# Antibody substitutions against an SCP2 sterol-binding domain-containing protein

The target, an SCP2 sterol-binding domain-containing protein from Candidatus Helarchaeota archaeon: MDEIKGLVDRIYTDSNLKAEVASWIDKYDGKIIEFQIGESSISVILTKERWKLIEDSYPSPDVTFISSKEVFTDLIKGSLKISQGLKGEKLQVYGNFHDLKEFFEIIKKGR

The starting antibody Fv, its heavy (H:) and light (L:) chains each numbered sequentially: VH: QVQLVQSGAEVKKPGSSVKVSCKASGGSFTSRFNFVSWVRQAPGQGLEWMGGIRPSDGSANYAQKFQGRVTITADESTSTAYMELSSLRSEDTAVYYCARQDLLIGADVWGQGTTVTVSS VL: DIQMTQSPSSVSTSVGDRVTITCRASQDIRIWVAWYQQKPGKAPKLLIYDAKTLKSGVPSRFSGSGSGTDFTLTISTLQPEDFATYYCQQDTKRVYTFGGGTKVDIK

Predicted starting complex, target first:
């Protein structure tokens, strides 16, 4: 999904956002973010210096987002707030609270 | 430096199975971004990716061509991965490599290869 | 599974020549391709990942380019040690398929 790729590219182009990602993952090799888009999945691997795409699910993601392509597009454009997606059951999320909080803040700033 | 050491050459009859081992020394398979790929090469032919496993959790994935005939396992405590190919045919005669595949960099550490010969 | 189609299958060439090898993916793989060199009787050696990033220790005469479905490995000035077979590999979909290979031989 090109919107997800575009968001991640912007995060790594902005030196402040890239530094926030690096701080978040400092103790780890990286973070694995899974997007389940309808019946398909992609996994985005975030490291301190760059990102990579796996056009598949990958075991044990740190954060998982489950929604439709349309909802993800609206969230990334900012026309749907993350809180509204969660409240309306349009967006499901899994992951520990710290990882979810860190990634949500990075998404908001990268819009 | 990490080295991958594979078990020795095998001569097998059609219809049997072979199990090749791949042991890491000077390192381990502890990163969740590393997995062990198995790649074969028949005489005079190209490289053929067979499957791979993430040793830390045993998650395996296989090329469609080998689905049902290949089983890949790992023992994280001994830093060893295994590939078992069943119902062997003469077409399975090949060199079988293991490689540490890094999801970010690719397969940068390879075993020496194990020659498997299938003949009657 | 993603199919990777390499061309040419072989090339006869001389030391000092520029060699270009192409690889086509059956679907858009953005930049997620690696290139390997293999000499007879030896395991493959990683040269390039992410389409154009040289692995540490790889000579600068090797370069990679492309995105989407079409990728190129170039050897700008072929050296005697570069006679080998070269493979591309996609590494974005978990069945990590290789191209068919390109054998670079002395003319």
């Amino acid at each position: 999904m090109d919107e997800i790729k575009g968001l991640v590219d912007r995060i790594y182009t902005d030196s402040n956002l890239k530094a926030e990602v690096a701080s978040w993952i400092d103790k780890y090799d990286g973070k694995i973010i899974e997007f389940q888009i309808g019946e398909s999945s992609i996994s985005v691997i975030l490291t301190k210096e760059r990102w990579k795409l796996i056009e598949d699910s990958y075991p044990s993601p740190d954060v998982t987002f489950i929604s439709s392509k349309e909802v993800f597009t609206d969230l990334i454009k900012g026309s749907l707030k993350i809180s509204q997606g969660l409240k309306g059951e349009k967006l499901q999320v899994y992951g520990n609270f710290h990882d979810l909080k860190e990634f949500f803040e990075i998404i908001k700033k990268g819009r | 430096q990490v080295q991958l050491v594979q078990s020795g050459a095998e001569v097998k009859k059609p219809g049997s199975s072979v199990k090749v081992s791949c042991k890491a020394s000077g390192g381990s398979f502890t990163s969740r971004f590393n997995f062990v790929s198995w790649v074969r090469q028949a005489p005079g032919q190209g490289l053929e990716w067979m499957g791979g496993i993430r040793p830390s959790d045993g998650s395996a994935n296989y090329a469609q061509k080998f689905q049902g005939r290949v089983t890949i396992t790992a023992d994280e405590s001994t830093s060893t991965a295994y590939m078992e190919l069943s119902s062997l045919r003469s077409e399975d005669t090949a060199v079988y490599y293991c490689a540490r595949q890094d999801l970010l960099i690719g397969a940068d550490v390879w075993g020496q290869g194990t020659t498997v010969t299938v003949s009657s | 599974d993603i199919q990777m189609t390499q061309s040419p299958s072989s090339v006869s060439t001389s030391v000092g020549d520029r060699v270009t090898i192409t690889c086509r993916a059956s679907q858009d793989i953005r930049i997620w391709v690696a290139w390997y060199q293999q000499k007879p009787g030896k395991a493959p050696k990683l040269l390039i990942y992410d389409a154009k990033t040289l692995k540490s220790g790889v000579p600068s005469r090797f370069s990679g380019s492309g995105s989407g479905t079409d990728f190129t490995l170039t050897i700008s000035t072929l050296q005697p040690e570069d006679f080998a077979t070269y493979y591309c590999q996609q590494d974005t979909k978990r069945v990590y398929t290789f191209g068919g290979g390109t054998k670079v031989d002395i003319k």

Every structure and binding change here is a computed prediction, with nothing measured in the lab.

## Trial 1

How does H:Ser31Arg + H:Leu103His compare with the parent, meaning the best design so far? It is predicted to underperform badly.

In the parent, H:Ser31 in CDR-H1 hydrogen-bonds to target Asp29. H:Leu103 in CDR-H3 rests against target Ile45 and Tyr58, its backbone bonded to Lys52. The variant has no reliable placement, so its contacts are unknown. Polar histidine may suit that hydrophobic patch poorly, but either substitution could be responsible.

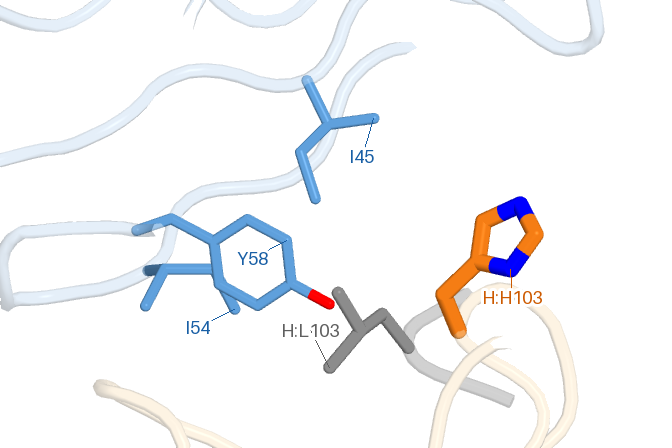
H:Leu103His laid onto the parent's pose near target Ile45, Ile54 and Tyr58, with the old side chain gray, the new one orange and target residues blue. Each close-up shows one of several predicted models, with close polar atoms joined by dashes; the text follows the consensus of the predictions, so the two can differ.

## Trial 2

What does H:Ser59Asp + H:Leu104Tyr do to binding? It sharply erodes predicted binding.

H:Ser59 in CDR-H2 touches target Pro59. H:Leu104 in CDR-H3 nestles among target Ile45, Thr47, Arg50 and Lys52, with a backbone hydrogen bond to Arg50. No convincing complex emerges for the variant. A rigid ring may crowd that niche, or a charge may be unwelcome beside the proline.

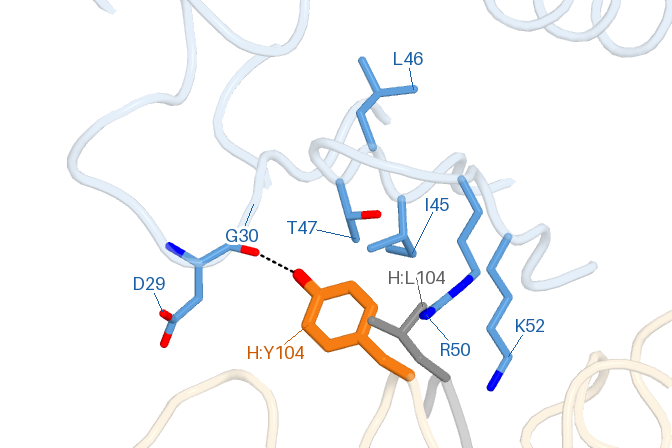
H:Leu104Tyr with nearby target residues, including Ile45, Thr47, Arg50 and Lys52.

## Trial 3

Does H:Leu103Arg + L:Thr92Ile tend to improve binding or spoil it? In the prediction, it tends to spoil it.

H:Arg103 keeps its backbone bond and touches target Ile54, but gives up Ile45 and Tyr58 and brings positive charge near Lys52. In CDR-L3, L:Ile92 replaces threonine's hydrogen bond to the target Leu53 backbone with packing, while still holding Glu55. L:Arg94 gains a salt bridge to target Asp56 but loses Ile54. Repulsion and lost packing at H:103 are plausible causes.

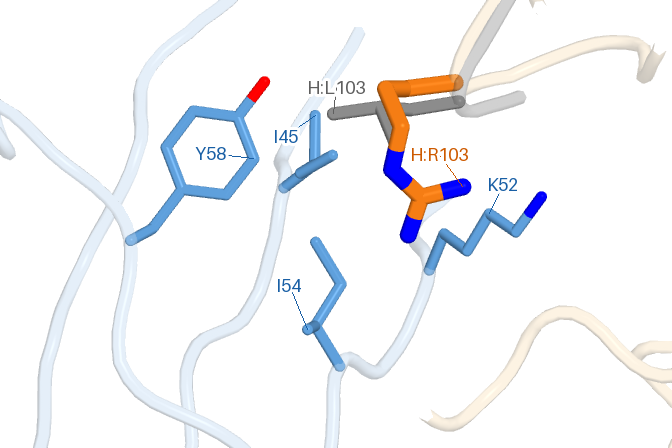
H:Leu103Arg beside target Ile45, Lys52, Ile54 and Tyr58.

## Trial 4

Is there any binding benefit from L:Trp32Leu + L:Asp50Gln? None: the pair is a large predicted liability.

L:Trp32 in CDR-L1 lies across target Trp51, Lys52 and Leu53, while L:Asp50 in CDR-L2 forms a salt bridge with target Arg50. The substitutions remove a broad ring and a complementary charge together. The variant's position is too uncertain to show which matters more.

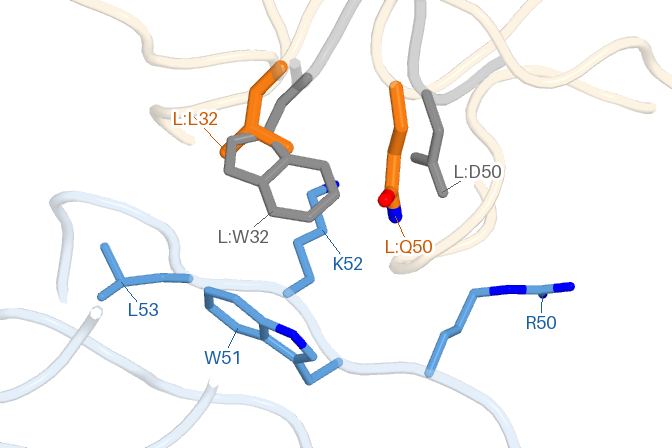
L:Trp32Leu + L:Asp50Gln with target Arg50, Trp51, Lys52 and Leu53.

## Trial 5

Does H:Ser59Val + L:Lys93Gly make the binder less effective? Yes, it is predicted to be far less effective.

H:Ser59 meets only target Pro59, and L:Lys93 in CDR-L3 just grazes target Glu55 and Asp56. Such modest contacts don't explain why the variant finds no dependable binding position. Glycine might loosen the loop, or lysine's charge might matter near those acids.

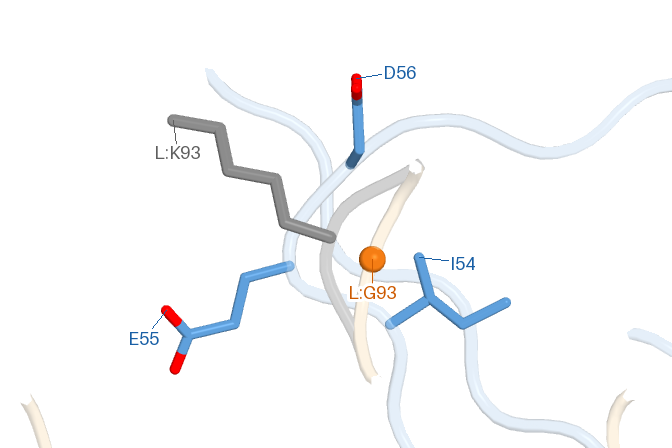
L:Lys93Gly near target Ile54, Glu55 and Asp56.

## Trial 6

At our best estimate, does H:Phe33Asp + H:Leu104Phe strengthen, weaken or preserve binding? It greatly weakens it, by this estimate.

H:Phe33 in CDR-H1 covers target Asp29, Gly30, Ile32 and Ile45. Aspartate would trade that hydrophobic cover for a negative charge near Asp29. H:104 again receives a ring, and again no trustworthy complex results, though neither ring has been tested alone.

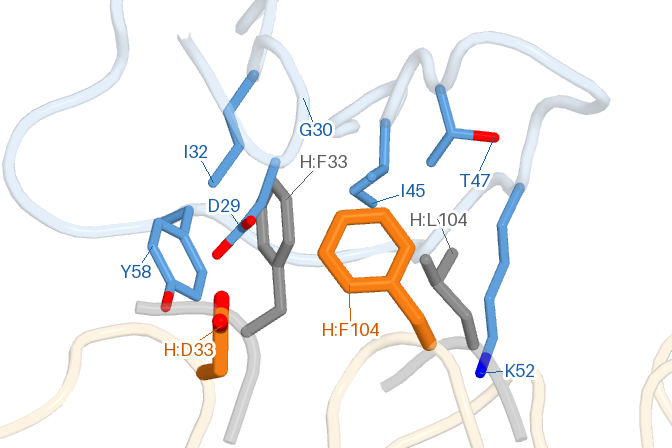
H:Phe33Asp + H:Leu104Phe among target residues including Asp29, Ile32, Ile45, Thr47 and Lys52.

## Trial 7

How does H:Leu104Met + L:Thr92Leu measure up against the parent? It probably outperforms it in predicted binding, and becomes the new parent.

H:Met104 keeps all of leucine's contacts and also reaches target Trp51. Its flexible, unbranched chain may fit where rings would not. L:Leu92 exchanges the hydrogen bond to target Leu53 for packing and retains its backbone bond to Glu55. Elsewhere, L:Gln27 gains a hydrogen bond to Glu55, while L:Asp91 loses its backbone bond to target Lys52. Either substitution, or both, could supply the gain.

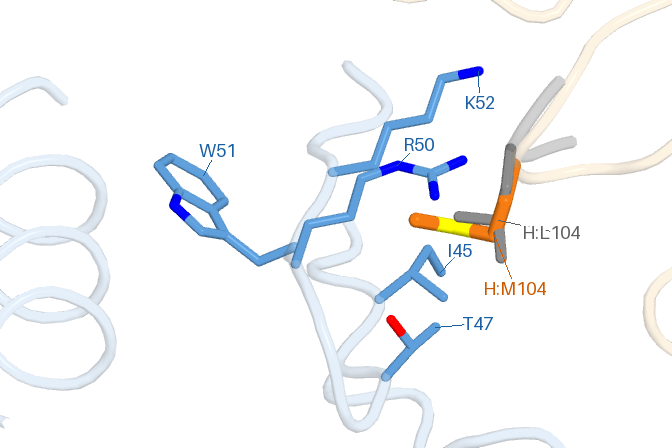
H:Leu104Met with target Ile45, Thr47, Arg50, Trp51 and Lys52.

## Trial 8

How does H:Ser59Leu + L:Asp91Tyr change binding? It leaves predicted binding about as it is, so the parent stays.

H:Leu59 touches target Pro59 as serine does, so extra bulk alone is unlikely to explain the earlier losses involving this position. In CDR-L3, L:Tyr91 swaps a salt bridge with target Lys52 for a backbone hydrogen bond. H:Leu103 and L:Leu92 also gain contacts with Lys52, while L:Gln27 and L:Arg30 lose their bonds to target Glu55 and Asp9. Gains and losses may cancel.

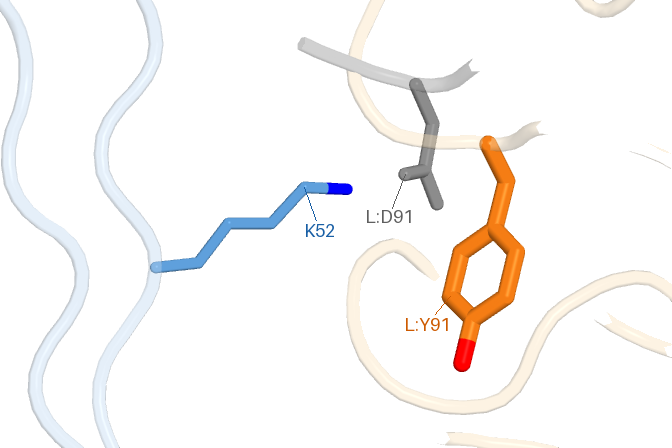
L:Asp91Tyr beside target Lys52.

## Trial 9

Is L:Arg94His likely to improve binding or spoil it? It is predicted to spoil it severely.

L:Arg94 in CDR-L3 stretches along target Ile54, Asp56, Tyr58 and Pro59, and hydrogen-bonds to the Ser57 backbone. With histidine, no credible complex forms. This lone substitution shows that the position matters, probably because a short, mostly neutral ring cannot match arginine's reach and charge along this acidic loop.

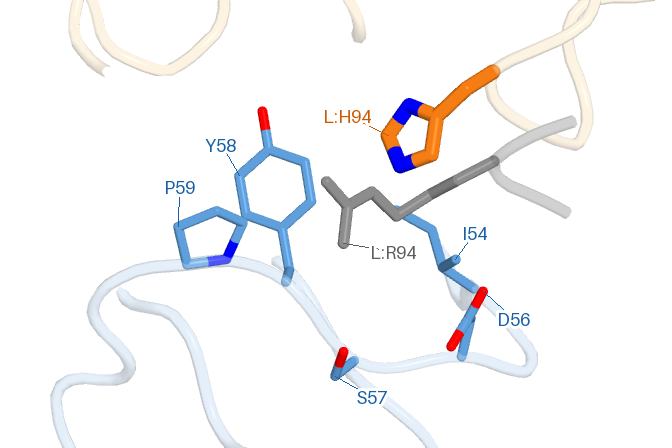
L:Arg94His along target Ile54, Asp56, Ser57, Tyr58 and Pro59.

## Trial 10

Does H:Arg32Gln + L:Leu92Lys bring any benefit? No, it carries a heavy predicted cost.

H:Arg32 in CDR-H1 forms a salt bridge with target Asp62, hydrogen-bonds to the backbones of Gly30 and Ser60, and leans on Ile32. Glutamine is shorter and cannot make that salt bridge. Lysine, meanwhile, adds charge where L:Leu92 meets target Leu53 and Glu55. The variant cannot be placed with confidence, and either change may contribute.

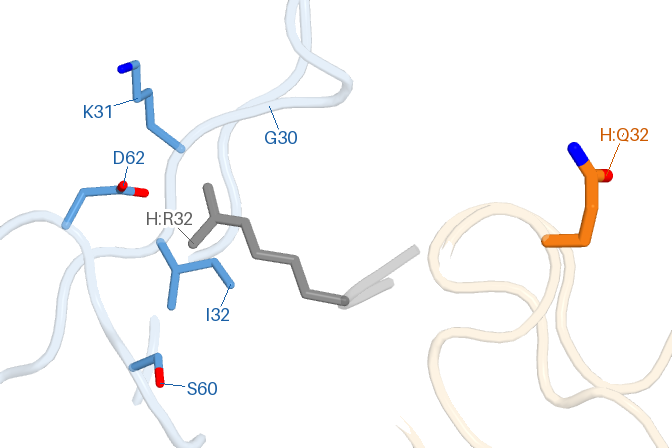
H:Arg32Gln laid onto the parent's pose near target Gly30, Ile32, Ser60 and Asp62.

## Trial 11

Does L:Arg30Tyr render the binder less effective? No, it is predicted to be more effective, and it is carried forward.

In CDR-L1, L:Arg30 pairs with target Asp9 and touches Trp51. Tyrosine gives up the salt bridge but packs against both Trp51 and the target's helical Lys5. L:Lys93 also gains a salt bridge to target Glu55. A ring may suit this surface better than a positive charge near Lys5.

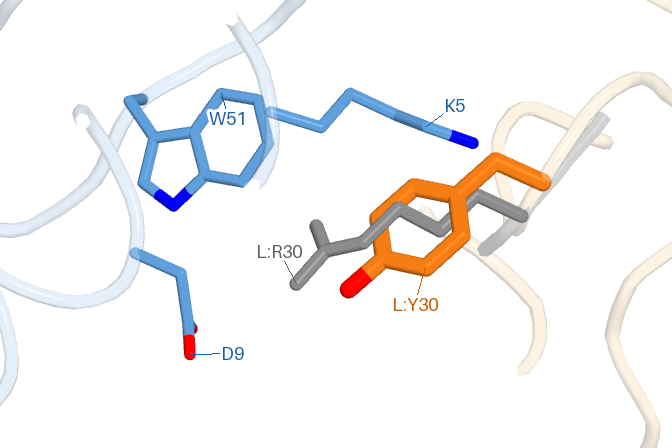
L:Arg30Tyr with target Lys5, Asp9 and Trp51.

## Trial 12

Would we estimate that H:Arg54His strengthens, weakens or preserves binding? It strengthens it, by this estimate, and joins the parent.

H:Arg54 in CDR-H2 lies against target Tyr58 and Pro59, hydrogen-bonding to the Pro59 backbone and to Ser60. Histidine keeps the packing and bonds to Tyr58 instead. H:Asp57 takes over from H:Ser59 in touching the proline. A compact polar ring seems to fit here, although the same exchange is costly at L:94.

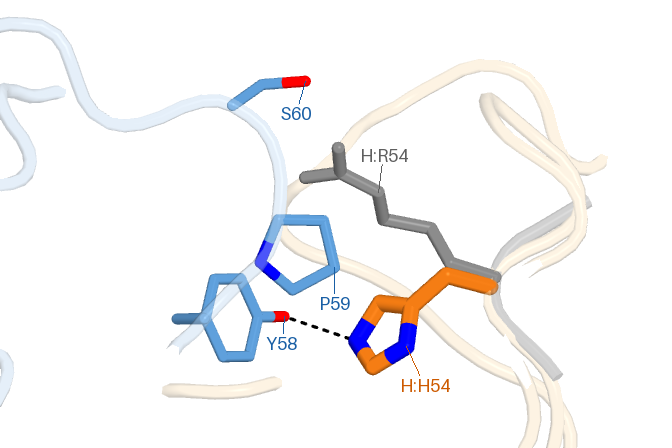
H:Arg54His beside target Tyr58, Pro59 and Ser60.

## Trial 13

How does L:Tyr30Phe + L:Asp50Thr fare against the parent? It probably underperforms in predicted binding, and is set aside.

Neither new side chain holds a steady contact. L:30 loses target Lys5 and Trp51, L:50 loses its salt bridge to target Arg50, and H:Met104's backbone bond to Arg50 goes too. The missing acid may loosen this region, but tyrosine's hydroxyl could also matter.

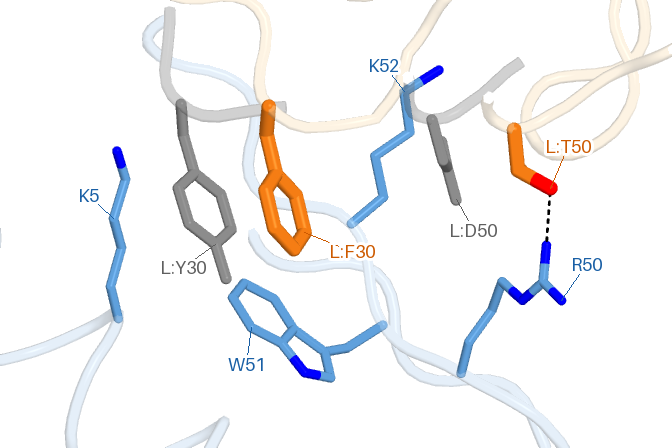
L:Tyr30Phe + L:Asp50Thr with target Lys5, Arg50, Trp51 and Lys52.

## Trial 14

What effect does H:Ser31Arg + H:Phe35Ala have on binding? It boosts predicted binding, and both substitutions are kept.

These CDR-H1 positions hardly engage the target. H:31 skims target Asp29 before and after, and H:35 loses a faint contact with target Tyr58. The gain may be indirect: H:Phe33 adds a backbone hydrogen bond to Tyr58, and L:Leu92 reaches target Ile54. Neither substitution can be credited alone. Since H:Arg31 is tolerated here, H:Leu103His becomes the likelier culprit in trial 1.

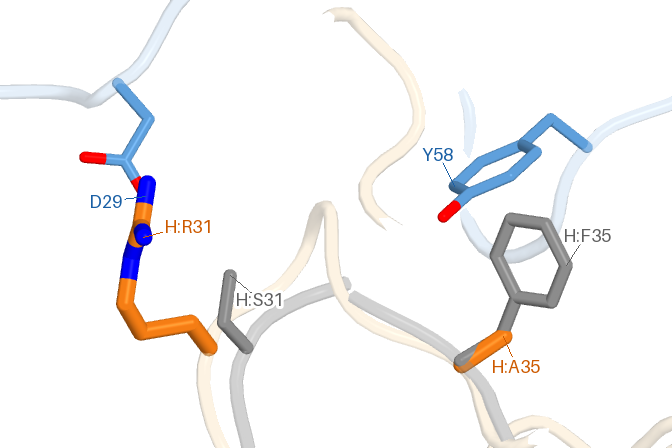
H:Ser31Arg + H:Phe35Ala with target Asp29 and Tyr58.

## Trial 15

Does L:Trp32Gln tend to help binding or harm it? The prediction says it harms it, so tryptophan stays.

Glutamine preserves the contact with target Lys52 and the hydrogen bond to the Leu53 backbone, but loses Trp51. H:Met104 also loses Trp51, L:Tyr49 leaves target Arg50, and H:Phe33's bond to Tyr58 disappears. A new salt bridge from L:Asp50 to Lys52 does not compensate. The broad ring appears to support packing beyond its own contacts, which also fits trial 4.

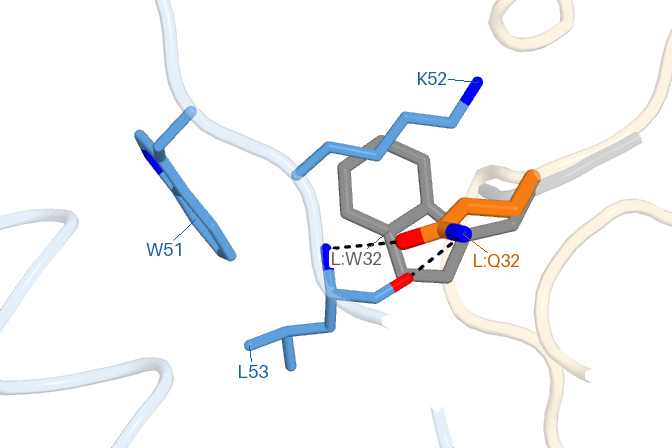
L:Trp32Gln against target Trp51, Lys52 and Leu53.

## Trial 16

Is there anything to gain from L:Leu92Ile? No predicted benefit and no clear harm, so the parent is retained.

Both isomers rest on target Ile54 and Glu55 and share a backbone hydrogen bond with Glu55. H:Leu103 loses its contact with Ile54 at no evident cost. Isoleucine's tolerance here points to H:Leu103Arg as the likelier problem in trial 3.

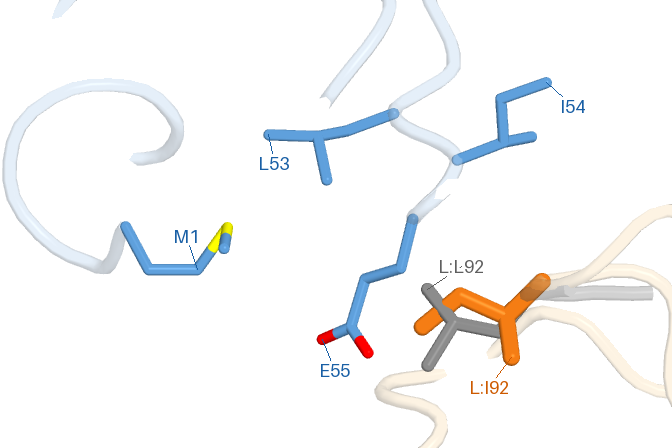
L:Leu92Ile near target Leu53, Ile54 and Glu55.

## What the target wants

The best design, from trial 14, carries H:Ser31Arg + H:Phe35Ala + H:Arg54His + H:Leu104Met + L:Arg30Tyr + L:Thr92Leu. It is predicted to bind far better than the start, with a confidently modelled interface.

Its sequence: VH: QVQLVQSGAEVKKPGSSVKVSCKASGGSFTRRFNAVSWVRQAPGQGLEWMGGIHPSDGSANYAQKFQGRVTITADESTSTAYMELSSLRSEDTAVYYCARQDLMIGADVWGQGTTVTVSS VL: DIQMTQSPSSVSTSVGDRVTITCRASQDIYIWVAWYQQKPGKAPKLLIYDAKTLKSGVPSRFSGSGSGTDFTLTISTLQPEDFATYYCQQDLKRVYTFGGGTKVDIK

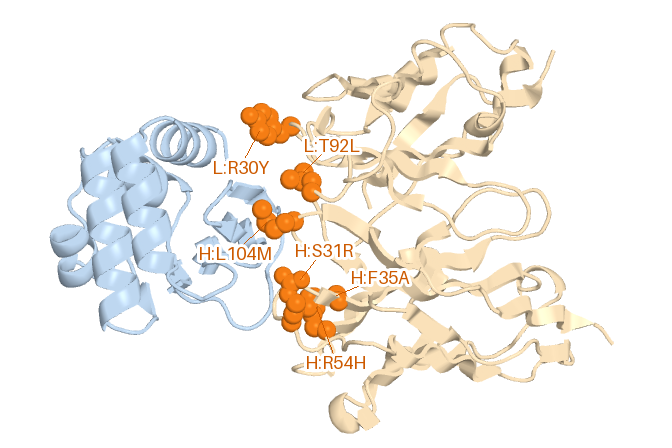
The final complex, with the target pale blue, the binder pale orange and side chains that differ from the start as orange spheres.

The predictions favor a hydrophobic center over target Ile45 and the strand from Trp51 to Ile54. That means phenylalanine at H:33, leucine at H:103, flexible methionine at H:104, and leucine or isoleucine at L:92. Backbone hydrogen bonds to target Arg50, Lys52, Glu55 and Tyr58 accompany this packing.

Single substitutions give the firmest guidance. They favor tryptophan at L:32 and tyrosine at L:30 beside target Trp51, histidine at H:54 against Tyr58 and Pro59, and arginine at L:94 along the Asp56 loop.

Paired substitutions suggest keeping the salt bridges from H:Arg32 to target Asp62 and from L:Asp50 to target Arg50, whereas the one from L:Asp91 to Lys52 looks replaceable. With the same caution, the predictions argue against polar or charged side chains at H:33 and H:103, rings at H:104, and glycine at L:93.